The target is a flavodoxin family protein from Devosia sp. Its binding site combines a largely hydrophobic helical stretch with neighbouring loops and strand residues.

Target sequence: MRIAIIYDSVFGNTAHIAEAIGRSAHSLGEVTMLPVRDAHSLDPAAFDLLVIGSPTRGFAPTPAIAEFTASLATGTTRAAAFDTRLDPDHIQPAPLRWVIQVGGYAANRIAEGLRHRGYEVVEPHGDFLVEAAEGPLKPGEIERAEAWLRQVAGSSPAA

Starting minibinder, 63 residues: NILAKLTPRERKWAYIIRRVLRLVDKSSKYSPAEKRRIRRAARRLFKAQFGIDIDFEKDFPDD

Predicted complex (target, then binder):
Amino acid sequence: MRIAIIYDSVFGNTAHIAEAIGRSAHSLGEVTMLPVRDAHSLDPAAFDLLVIGSPTRGFAPTPAIAEFTASLATGTTRAAAFDTRLDPDHIQPAPLRWVIQVGGYAANRIAEGLRHRGYEVVEPHGDFLVEAAEGPLKPGEIERAEAWLRQVAGSSPAA
Amino acid sequence: NILAKLTPRERKWAYIIRRVLRLVDKSSKYSPAEKRRIRRAARRLFKAQFGIDIDFEKDFPDD
């Protein structure tokens, strides 16, 4: 299996998740891991799985990830999206959780952009928790990321 | 005036959060301590999303 992992990161948390995904993916095949700034010439057709990740900032992916997904060549390669997001339990007040739910998350917007380009995006999206904007990752999220990759690499988009 | 320096998208979300906080302030469900905690969480949420520190009590015009 040939797996591409493309990510952006502002404070390092998303890069740590991408690294965990990459370690898990090496047991499944050949891995190409690129920060989004180095992914300009990536050919999606050369891969069996595209994994694209971003922190959620302003209820969206980073501009670099948004631009990458919007200009990706049309195709049908299997894809999966992930984000890092503030742990809703650390926010606690129900009124603010509603704001976050309405605003949305980076992975959902990445998946929407990829589907617009023809890609089949596997569910569930990766939703990896940080305790604050600058980190750290919530304990256990590295292990969740490794398990998530195994799940999406074995999944059918319609199942 | 920090509101004038926001992009339209940032301002939209600042006003949405401000409206939620006003509903919380009027509600009898929350103690004064809970209202303060919710306001602090809103300030933290906005900063986490946009990198901008807004005081939702001081930086908005009175209604």

On the target, Pro93 leads into the helical stretch carrying Pro95, Leu96, Trp98, Val99 and Ile100. The site also includes a loop from Thr56 to Ala60 and a patch formed by Leu86, Val130, Ala132 and Ala133. The binder meets this surface with two helices.

All structures and outcomes described here are predicted by a model, and none has been measured. Each variant is made from the template, meaning the best design so far, and ranked against it.

## Variant 1: positions 20, 42 and 45

The binder receives p.Val20Glu in helix 1, and p.Ala42Ile and p.Leu45Pro in helix 2. In the starting design, Val20 rests against target Pro95 and Trp98, Ala42 against target Leu96, and Leu45 against target Ile100.

The variant ranks far worse and cannot be placed reliably on the target. A charge in a hydrophobic contact and a proline within a helix are both plausible causes, but the effects cannot be separated.

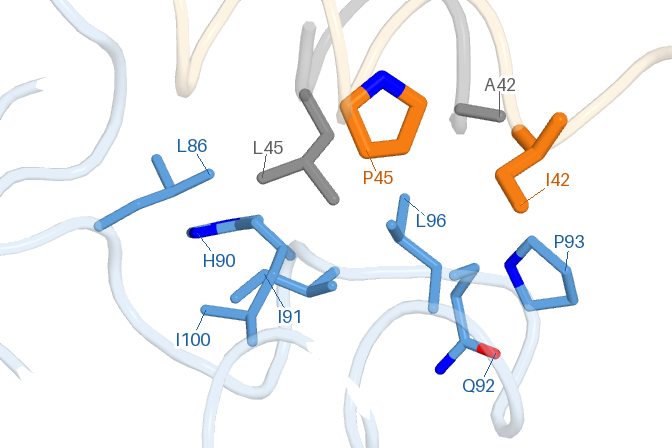
The changes p.Leu45Pro and p.Ala42Ile, with old side chains in gray, new ones in orange, and target residues including Leu96 and Ile100 in blue. Here and below, any dashes link polar atoms that lie close in one sampled model; the discussion ignores those that don't recur across predictions.

## Variant 2: position 48

In helix 2, p.Ala48Phe puts an aromatic ring where alanine only grazes target Ala133.

The ranking is about the same, so the template stays. Phe48 reaches target Leu86, Val130, Ala132 and Ala133, which shows that a broader contact need not improve a design.

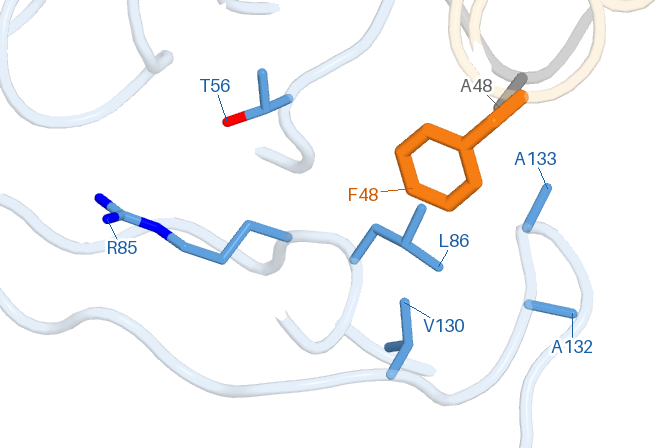
The change p.Ala48Phe beside target Leu86, Val130, Ala132 and Ala133.

## Variant 3: positions 38 and 42

This variant pairs p.Ile38Thr with p.Ala42Ile in helix 2, where Ile38 touches target Pro93 and Ala42 touches target Leu96.

It ranks worse, and its position on the target is uncertain. Threonine may give up useful hydrophobic surface, or isoleucine may crowd the space that alanine occupied.

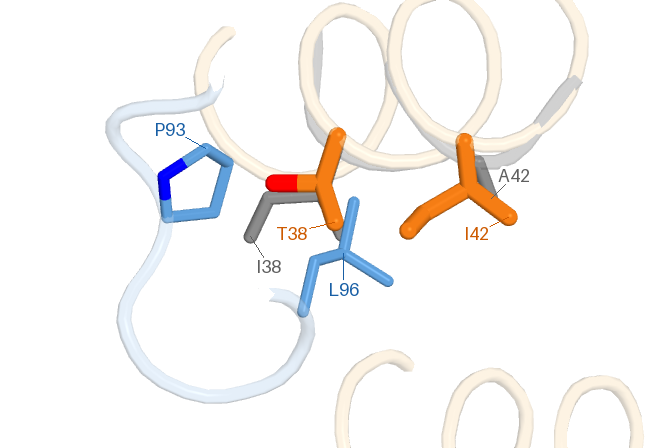
The changes p.Ile38Thr and p.Ala42Ile, overlaid on the template's pose, near target Pro93 and Leu96.

## Variant 4: positions 20 and 49

Here p.Val20Ile enlarges the residue facing target Pro95 and Trp98, and p.Gln49Met replaces an amide in helix 2. Binder Gln49 lies against target Phe59 and hydrogen bonds to the backbone of Gly58 and Phe59, while its own backbone also bonds to Gly58.

The pair ranks far worse, with no dependable model of the complex. Methionine cannot reproduce the amide's hydrogen bonds, a likely cost, though Ile20 may contribute.

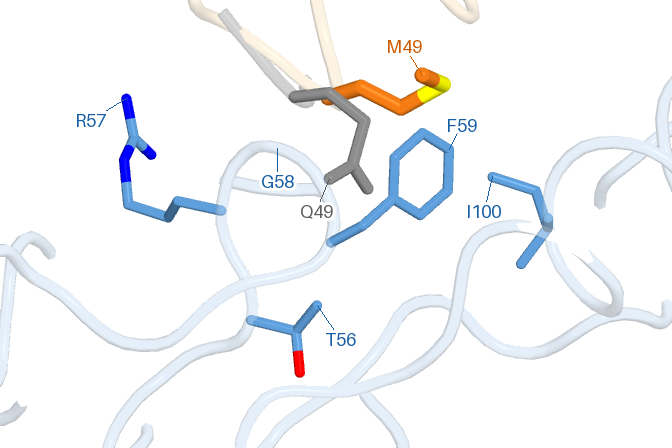
The change p.Gln49Met beside target Arg57, Gly58 and Phe59.

## Variant 5: positions 9, 41 and 48

The changes are p.Arg9Tyr, p.Ala41Leu and p.Ala48Phe. Arg9, in helix 1, hydrogen bonds to the backbone of target Gly58 and sits near target Arg109. In helix 2, Ala41 touches target Pro93 and Ala48 brushes target Ala133.

This combination ranks better and becomes the template. Tyr9 keeps the hydrogen bond without bringing two positive charges together, Leu41 offers Pro93 a larger hydrophobic side chain, and Phe48 covers target Arg85, Leu86, Val130, Ala132 and Ala133. Since Phe48 alone made little difference, the gain probably needs at least one of the other changes.

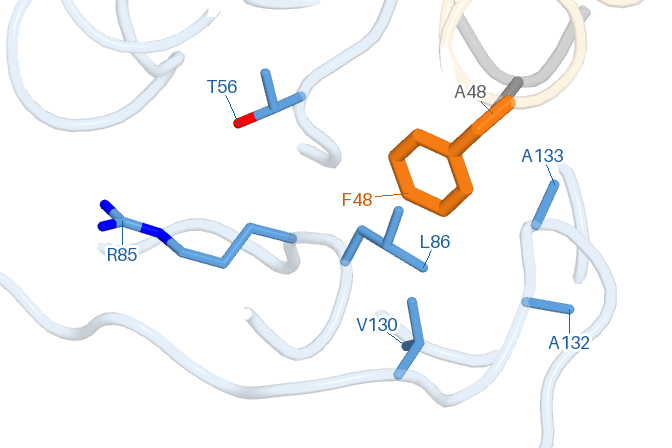
The change p.Ala48Phe among target Arg85, Leu86, Val130, Ala132 and Ala133.

## Variant 6: position 4

With p.Ala4Ser, a hydroxyl is added to a binder loop residue that has no lasting contact with the target.

The variant ranks roughly level with the template and is not kept. Ser4 also stays clear of the interface, which probably explains the lack of effect.

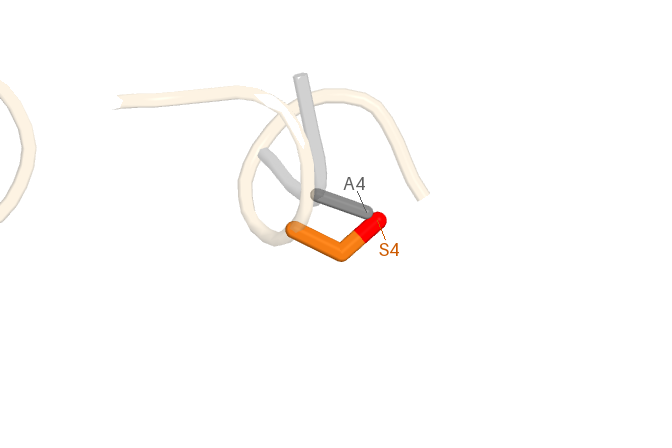
The change p.Ala4Ser, with no target residue close enough to draw.

## Variant 7: position 49

Now p.Gln49Met is made alone, replacing the amide that bonds to the backbone of target Gly58 and Phe59.

The result ranks far worse, and no reliable binding arrangement emerges. This time the loss belongs to a single change. Methionine is similar in size to glutamine, so the polar end of the side chain is probably what matters.

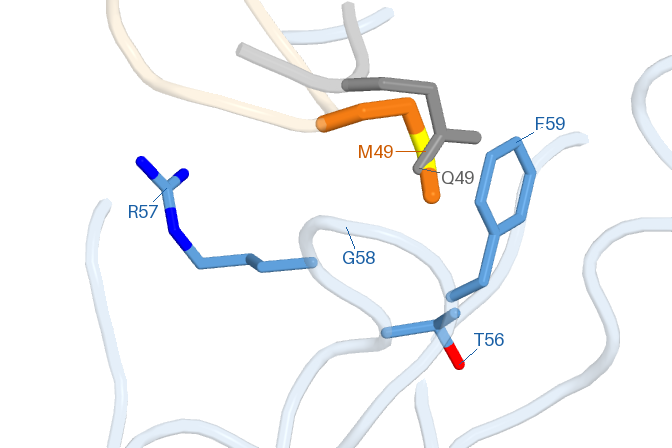
The change p.Gln49Met against the target loop from Thr56 to Phe59.

## Variant 8: positions 23 and 44

Helix 1 receives p.Leu23Ala and helix 2 receives p.Arg44Glu. Leu23 has no persistent target contact, and Arg44 only skims target His90.

Together they rank better, and both enter the template. Neither new residue steadily touches the target, and binder Phe48 loses its contact with target Arg85, so the contacts do not explain the gain. One possibility is that glutamate eases repulsion within the arginine-rich second helix.

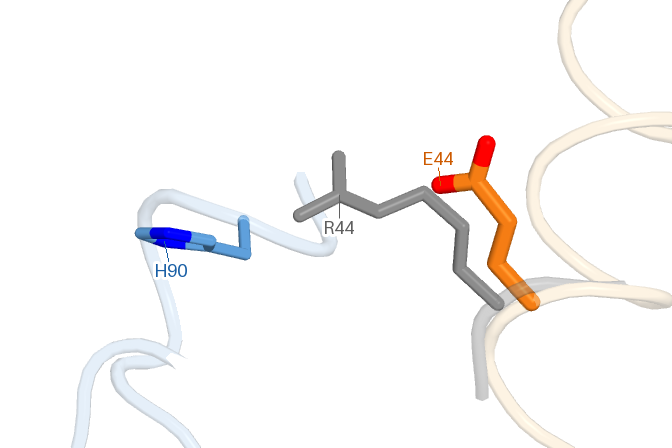
The change p.Arg44Glu near target His90.

## Variant 9: positions 13 and 49

This variant combines p.Trp13Tyr and p.Gln49Thr. Trp13, in helix 1, spans target Phe59, Val99, Val102 and Gly103, while Gln49 bonds to and rests on target Gly58 and Phe59.

It ranks far worse, leaving the binder's placement unresolved. Tyrosine may cover too little surface, and threonine may be too short to reach the loop. Position 49 is already known to be sensitive, so the cost of Tyr13 itself is unclear.

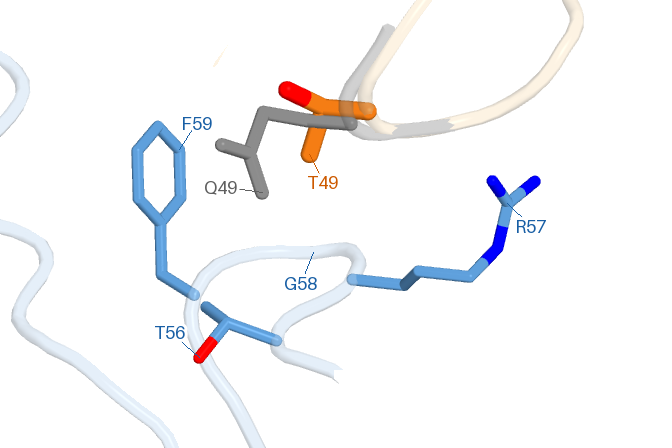
The change p.Gln49Thr, overlaid on the template's pose, beside target Gly58 and Phe59.

## Variant 10: positions 9 and 20

Both p.Tyr9Thr and p.Val20Phe fall in helix 1. Tyr9 touches and hydrogen bonds to target Gly58, and Val20 meets target Pro95 and Trp98.

The design ranks far worse, and its contacts cannot be assigned with confidence. Threonine could fall short of Gly58, while phenylalanine could be too bulky for valine's place.

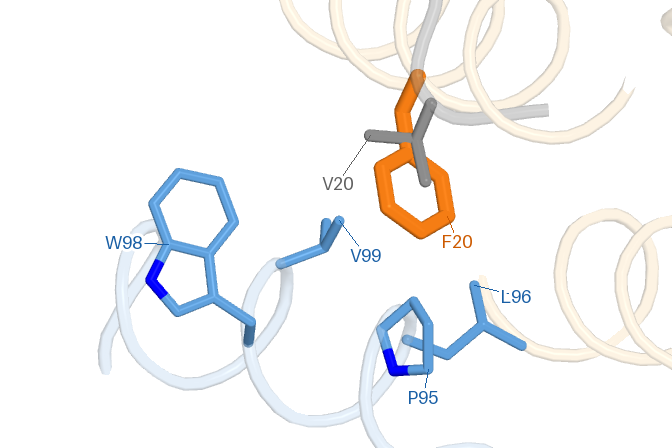
The change p.Val20Phe beside target Pro95, Trp98 and Val99.

## Variant 11: positions 20, 27 and 48

Here p.Val20Gly, p.Ser27Asn and p.Phe48Ser come together. Val20 contacts target Pro95 and Trp98, the loop residue Ser27 has no regular target partner, and Phe48 covers the target patch around Leu86 and Val130.

A far worse ranking follows, without a trustworthy pose. The likely cause is lost hydrophobic packing on both helices, and glycine may also loosen helix 1.

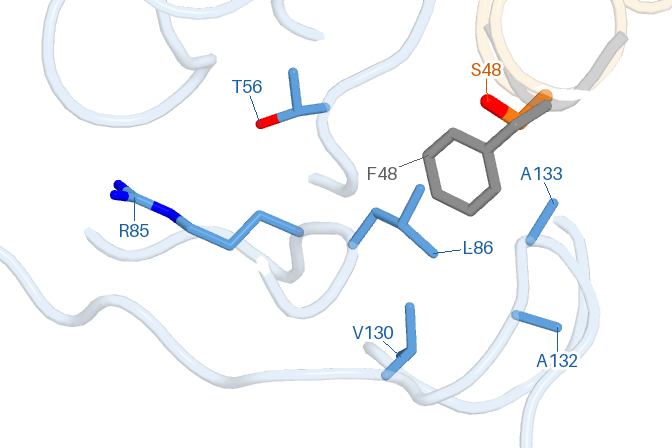
The change p.Phe48Ser beside target Leu86, Val130, Ala132 and Ala133.

## Variant 12: position 38

The change p.Ile38Val trims one carbon from a side chain that lies against target Pro93 and Leu96.

It ranks far worse. Val38 still touches both residues, so the contact partners alone do not explain the drop. Isoleucine may fill the space more snugly, a reminder that a conservative change can have a large predicted effect.

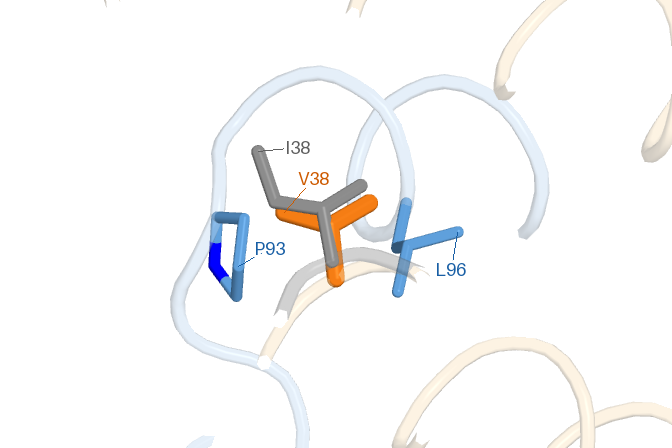
The change p.Ile38Val next to target Pro93 and Leu96.

## Variant 13: positions 9, 20 and 49

The binder receives p.Tyr9Arg, p.Val20Ala and p.Gln49Glu. Tyr9 and Gln49 both engage the target loop at Gly58, and Val20 sits on target Pro95 and Trp98.

Against the template, this ranks far worse. Arg9 keeps the hydrogen bond but again approaches the like charge of target Arg109, and Ala20 only grazes target Pro95 and Val99. Glu49 retains the loop hydrogen bonds in the model, and Phe48 regains target Arg85. Repulsion, thinner packing and the cost of burying glutamate's charge could each contribute.

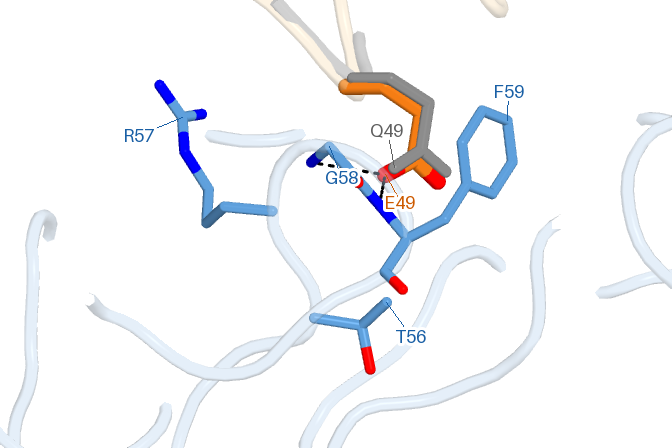
The change p.Gln49Glu beside target Gly58 and Phe59.

## Variant 14: position 48

In p.Phe48Pro, proline replaces the ring that contacts target Leu86, Val130, Ala132 and Ala133.

The variant ranks far worse, with Pro48 reaching only Ala133. Binder Tyr9 loses its bond to target Gly58 and moves against Phe59 and Ala60, while binder Glu10 meets Gly58. Binder Tyr30 and Ile38 lose target Pro95 and Leu96, respectively. Such scattered effects suggest that proline distorts helix 2 and shifts the binder.

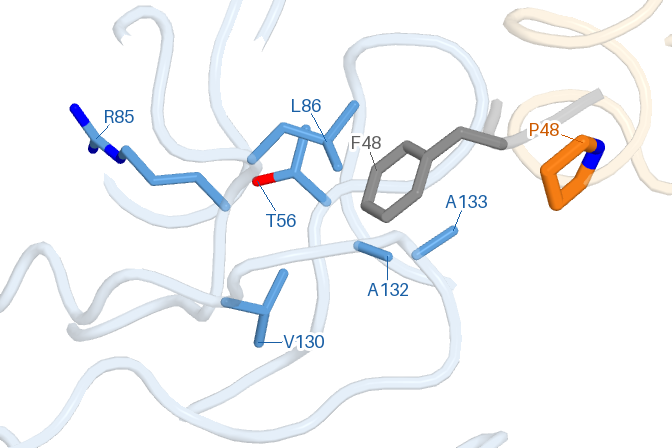
The change p.Phe48Pro near target Leu86, Val130 and Ala133.

## Variant 15: positions 9 and 42

This variant joins p.Tyr9Ala to p.Ala42Trp. Tyr9 bonds to target Gly58, and Ala42 lightly touches target Leu96 in this template.

The two changes rank far worse, and the model finds no convincing placement. Alanine cannot make a side-chain hydrogen bond, and tryptophan may be too large to fit beside Leu96.

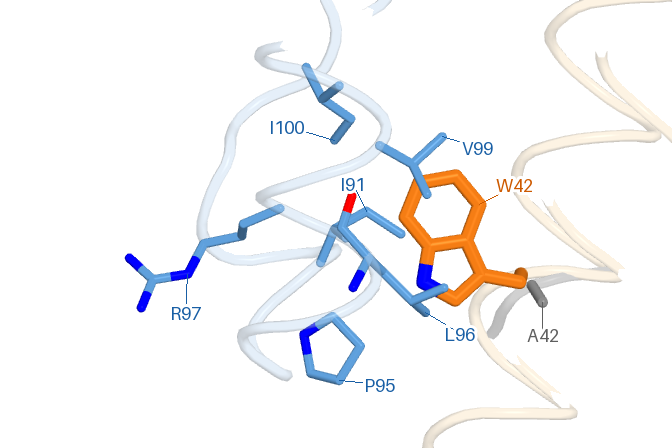
The change p.Ala42Trp, overlaid on the template's pose, near target Leu96, Val99 and Ile100.

## Variant 16: positions 9, 20 and 49

The changes are p.Tyr9Leu, p.Val20Met and p.Gln49Ala. In the template, Tyr9 and Gln49 hydrogen bond to the target's Gly58 loop, and Val20 contacts target Pro95 and Trp98.

This set ranks far worse, with an uncertain binding geometry. Removing both polar side chains from the loop is a plausible reason, although the longer Met20 may also fit poorly.

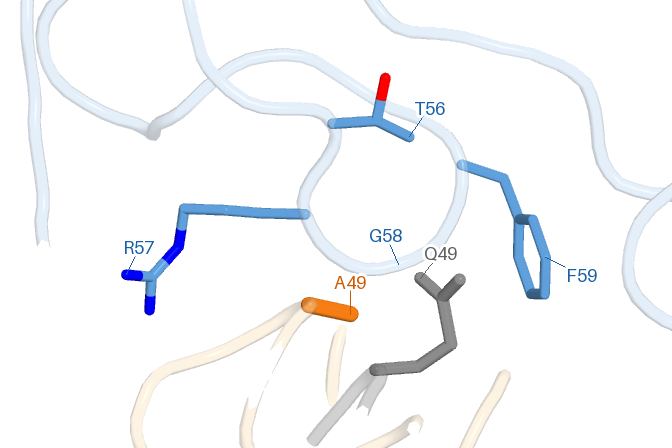
The change p.Gln49Ala beside the target loop from Thr56 to Phe59.

## Variant 17: position 37

With p.Arg37Glu, the charge is reversed at a helix 2 position that makes no sustained target contact.

The variant ranks better and takes over as the template. Glu37 has no steady partner on the target either, so direct contacts offer no explanation. As at position 44, glutamate may stabilize the helix by offsetting nearby arginines and lysines.

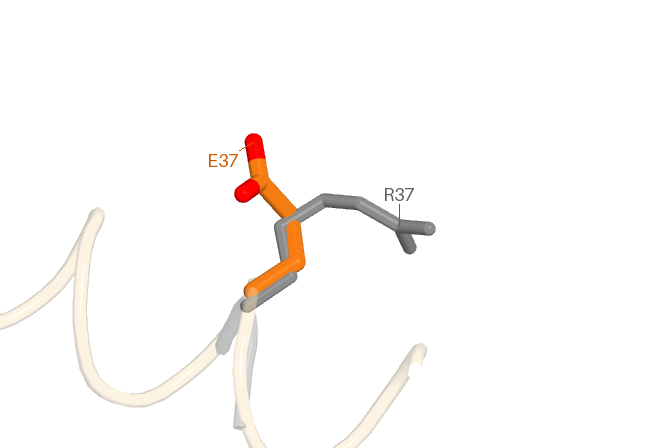
The change p.Arg37Glu, with no target residue near enough to show.

## Variant 18: positions 38, 42 and 48

Helix 2 receives p.Ile38Asn, p.Ala42Leu and p.Phe48Ala. Ile38 touches target Pro93 and Leu96, and Ala42 also meets Leu96. Phe48 covers the target's Leu86 patch and makes a backbone hydrogen bond to target Arg57.

The combination ranks far worse. Asn38 lies on target Pro93 and Pro95, binder Leu42 and Leu45 both contact target Leu96 and Val99, and Ala48 disengages. Binder Tyr9 and Leu41 also lose their packing against target Gly58 and Ile91, respectively. The new contacts probably cannot replace what isoleucine and phenylalanine supplied.

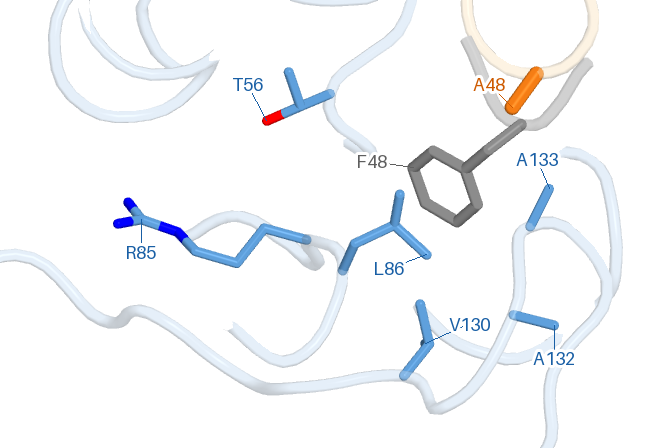
The change p.Phe48Ala beside target Leu86, Val130, Ala132 and Ala133.

## The design and its interface

Variant 17 is the best overall and ranks far better than the starting design, with a confidently predicted interface. It carries p.Arg9Tyr, p.Leu23Ala, p.Arg37Glu, p.Ala41Leu, p.Arg44Glu and p.Ala48Phe.

Final sequence: NILAKLTPYERKWAYIIRRVLRAVDKSSKYSPAEKREIRRLARELFKFQFGIDIDFEKDFPDD

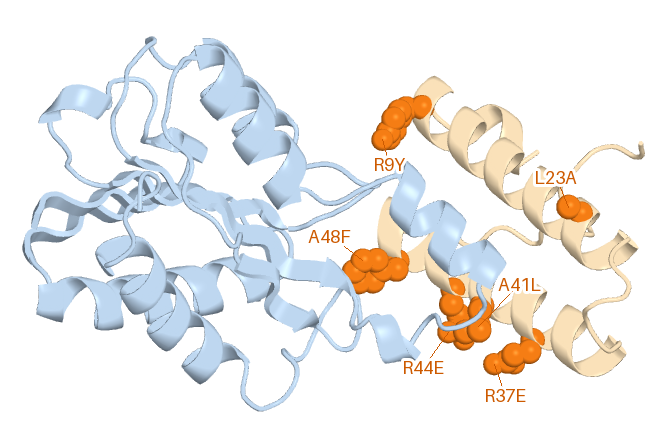
The whole final complex, with the target in pale blue, the binder in pale orange, and side chains that differ from the start as orange spheres.

At the target's Gly58 and Phe59 loop, the predictions favor neutral side chains that can hydrogen bond to the backbone. Binder Gln49 has the clearest support, since every variant replacing it ranks far worse. Binder Tyr9 also suits the loop, though it is never tested alone, and Phe50 adds packing there.

Along the target surface from Ile91 to Gly103, the favored binder face is hydrophobic and closely fitted. Helix 1 supplies Trp13, Ile17, Val20 and Val24, a loop adds Tyr30, and helix 2 supplies Ile38, Leu41, Ala42 and Leu45. Position 38 prefers isoleucine even to valine, whereas the support for Trp13, Val20 and a small residue at 42 comes only from combined changes. Binder Phe48 covers the target's Leu86 patch and appears worth keeping, although it brings no clear gain alone.

Away from direct contact, the predictions favor glutamate over arginine at binder position 37, and possibly at 44. They argue against proline in helix 2, against resizing or adding polarity to the closely fitted hydrophobic residues, and against giving up the amide at 49. More tentatively, they also favor keeping positive charge away from target Arg109.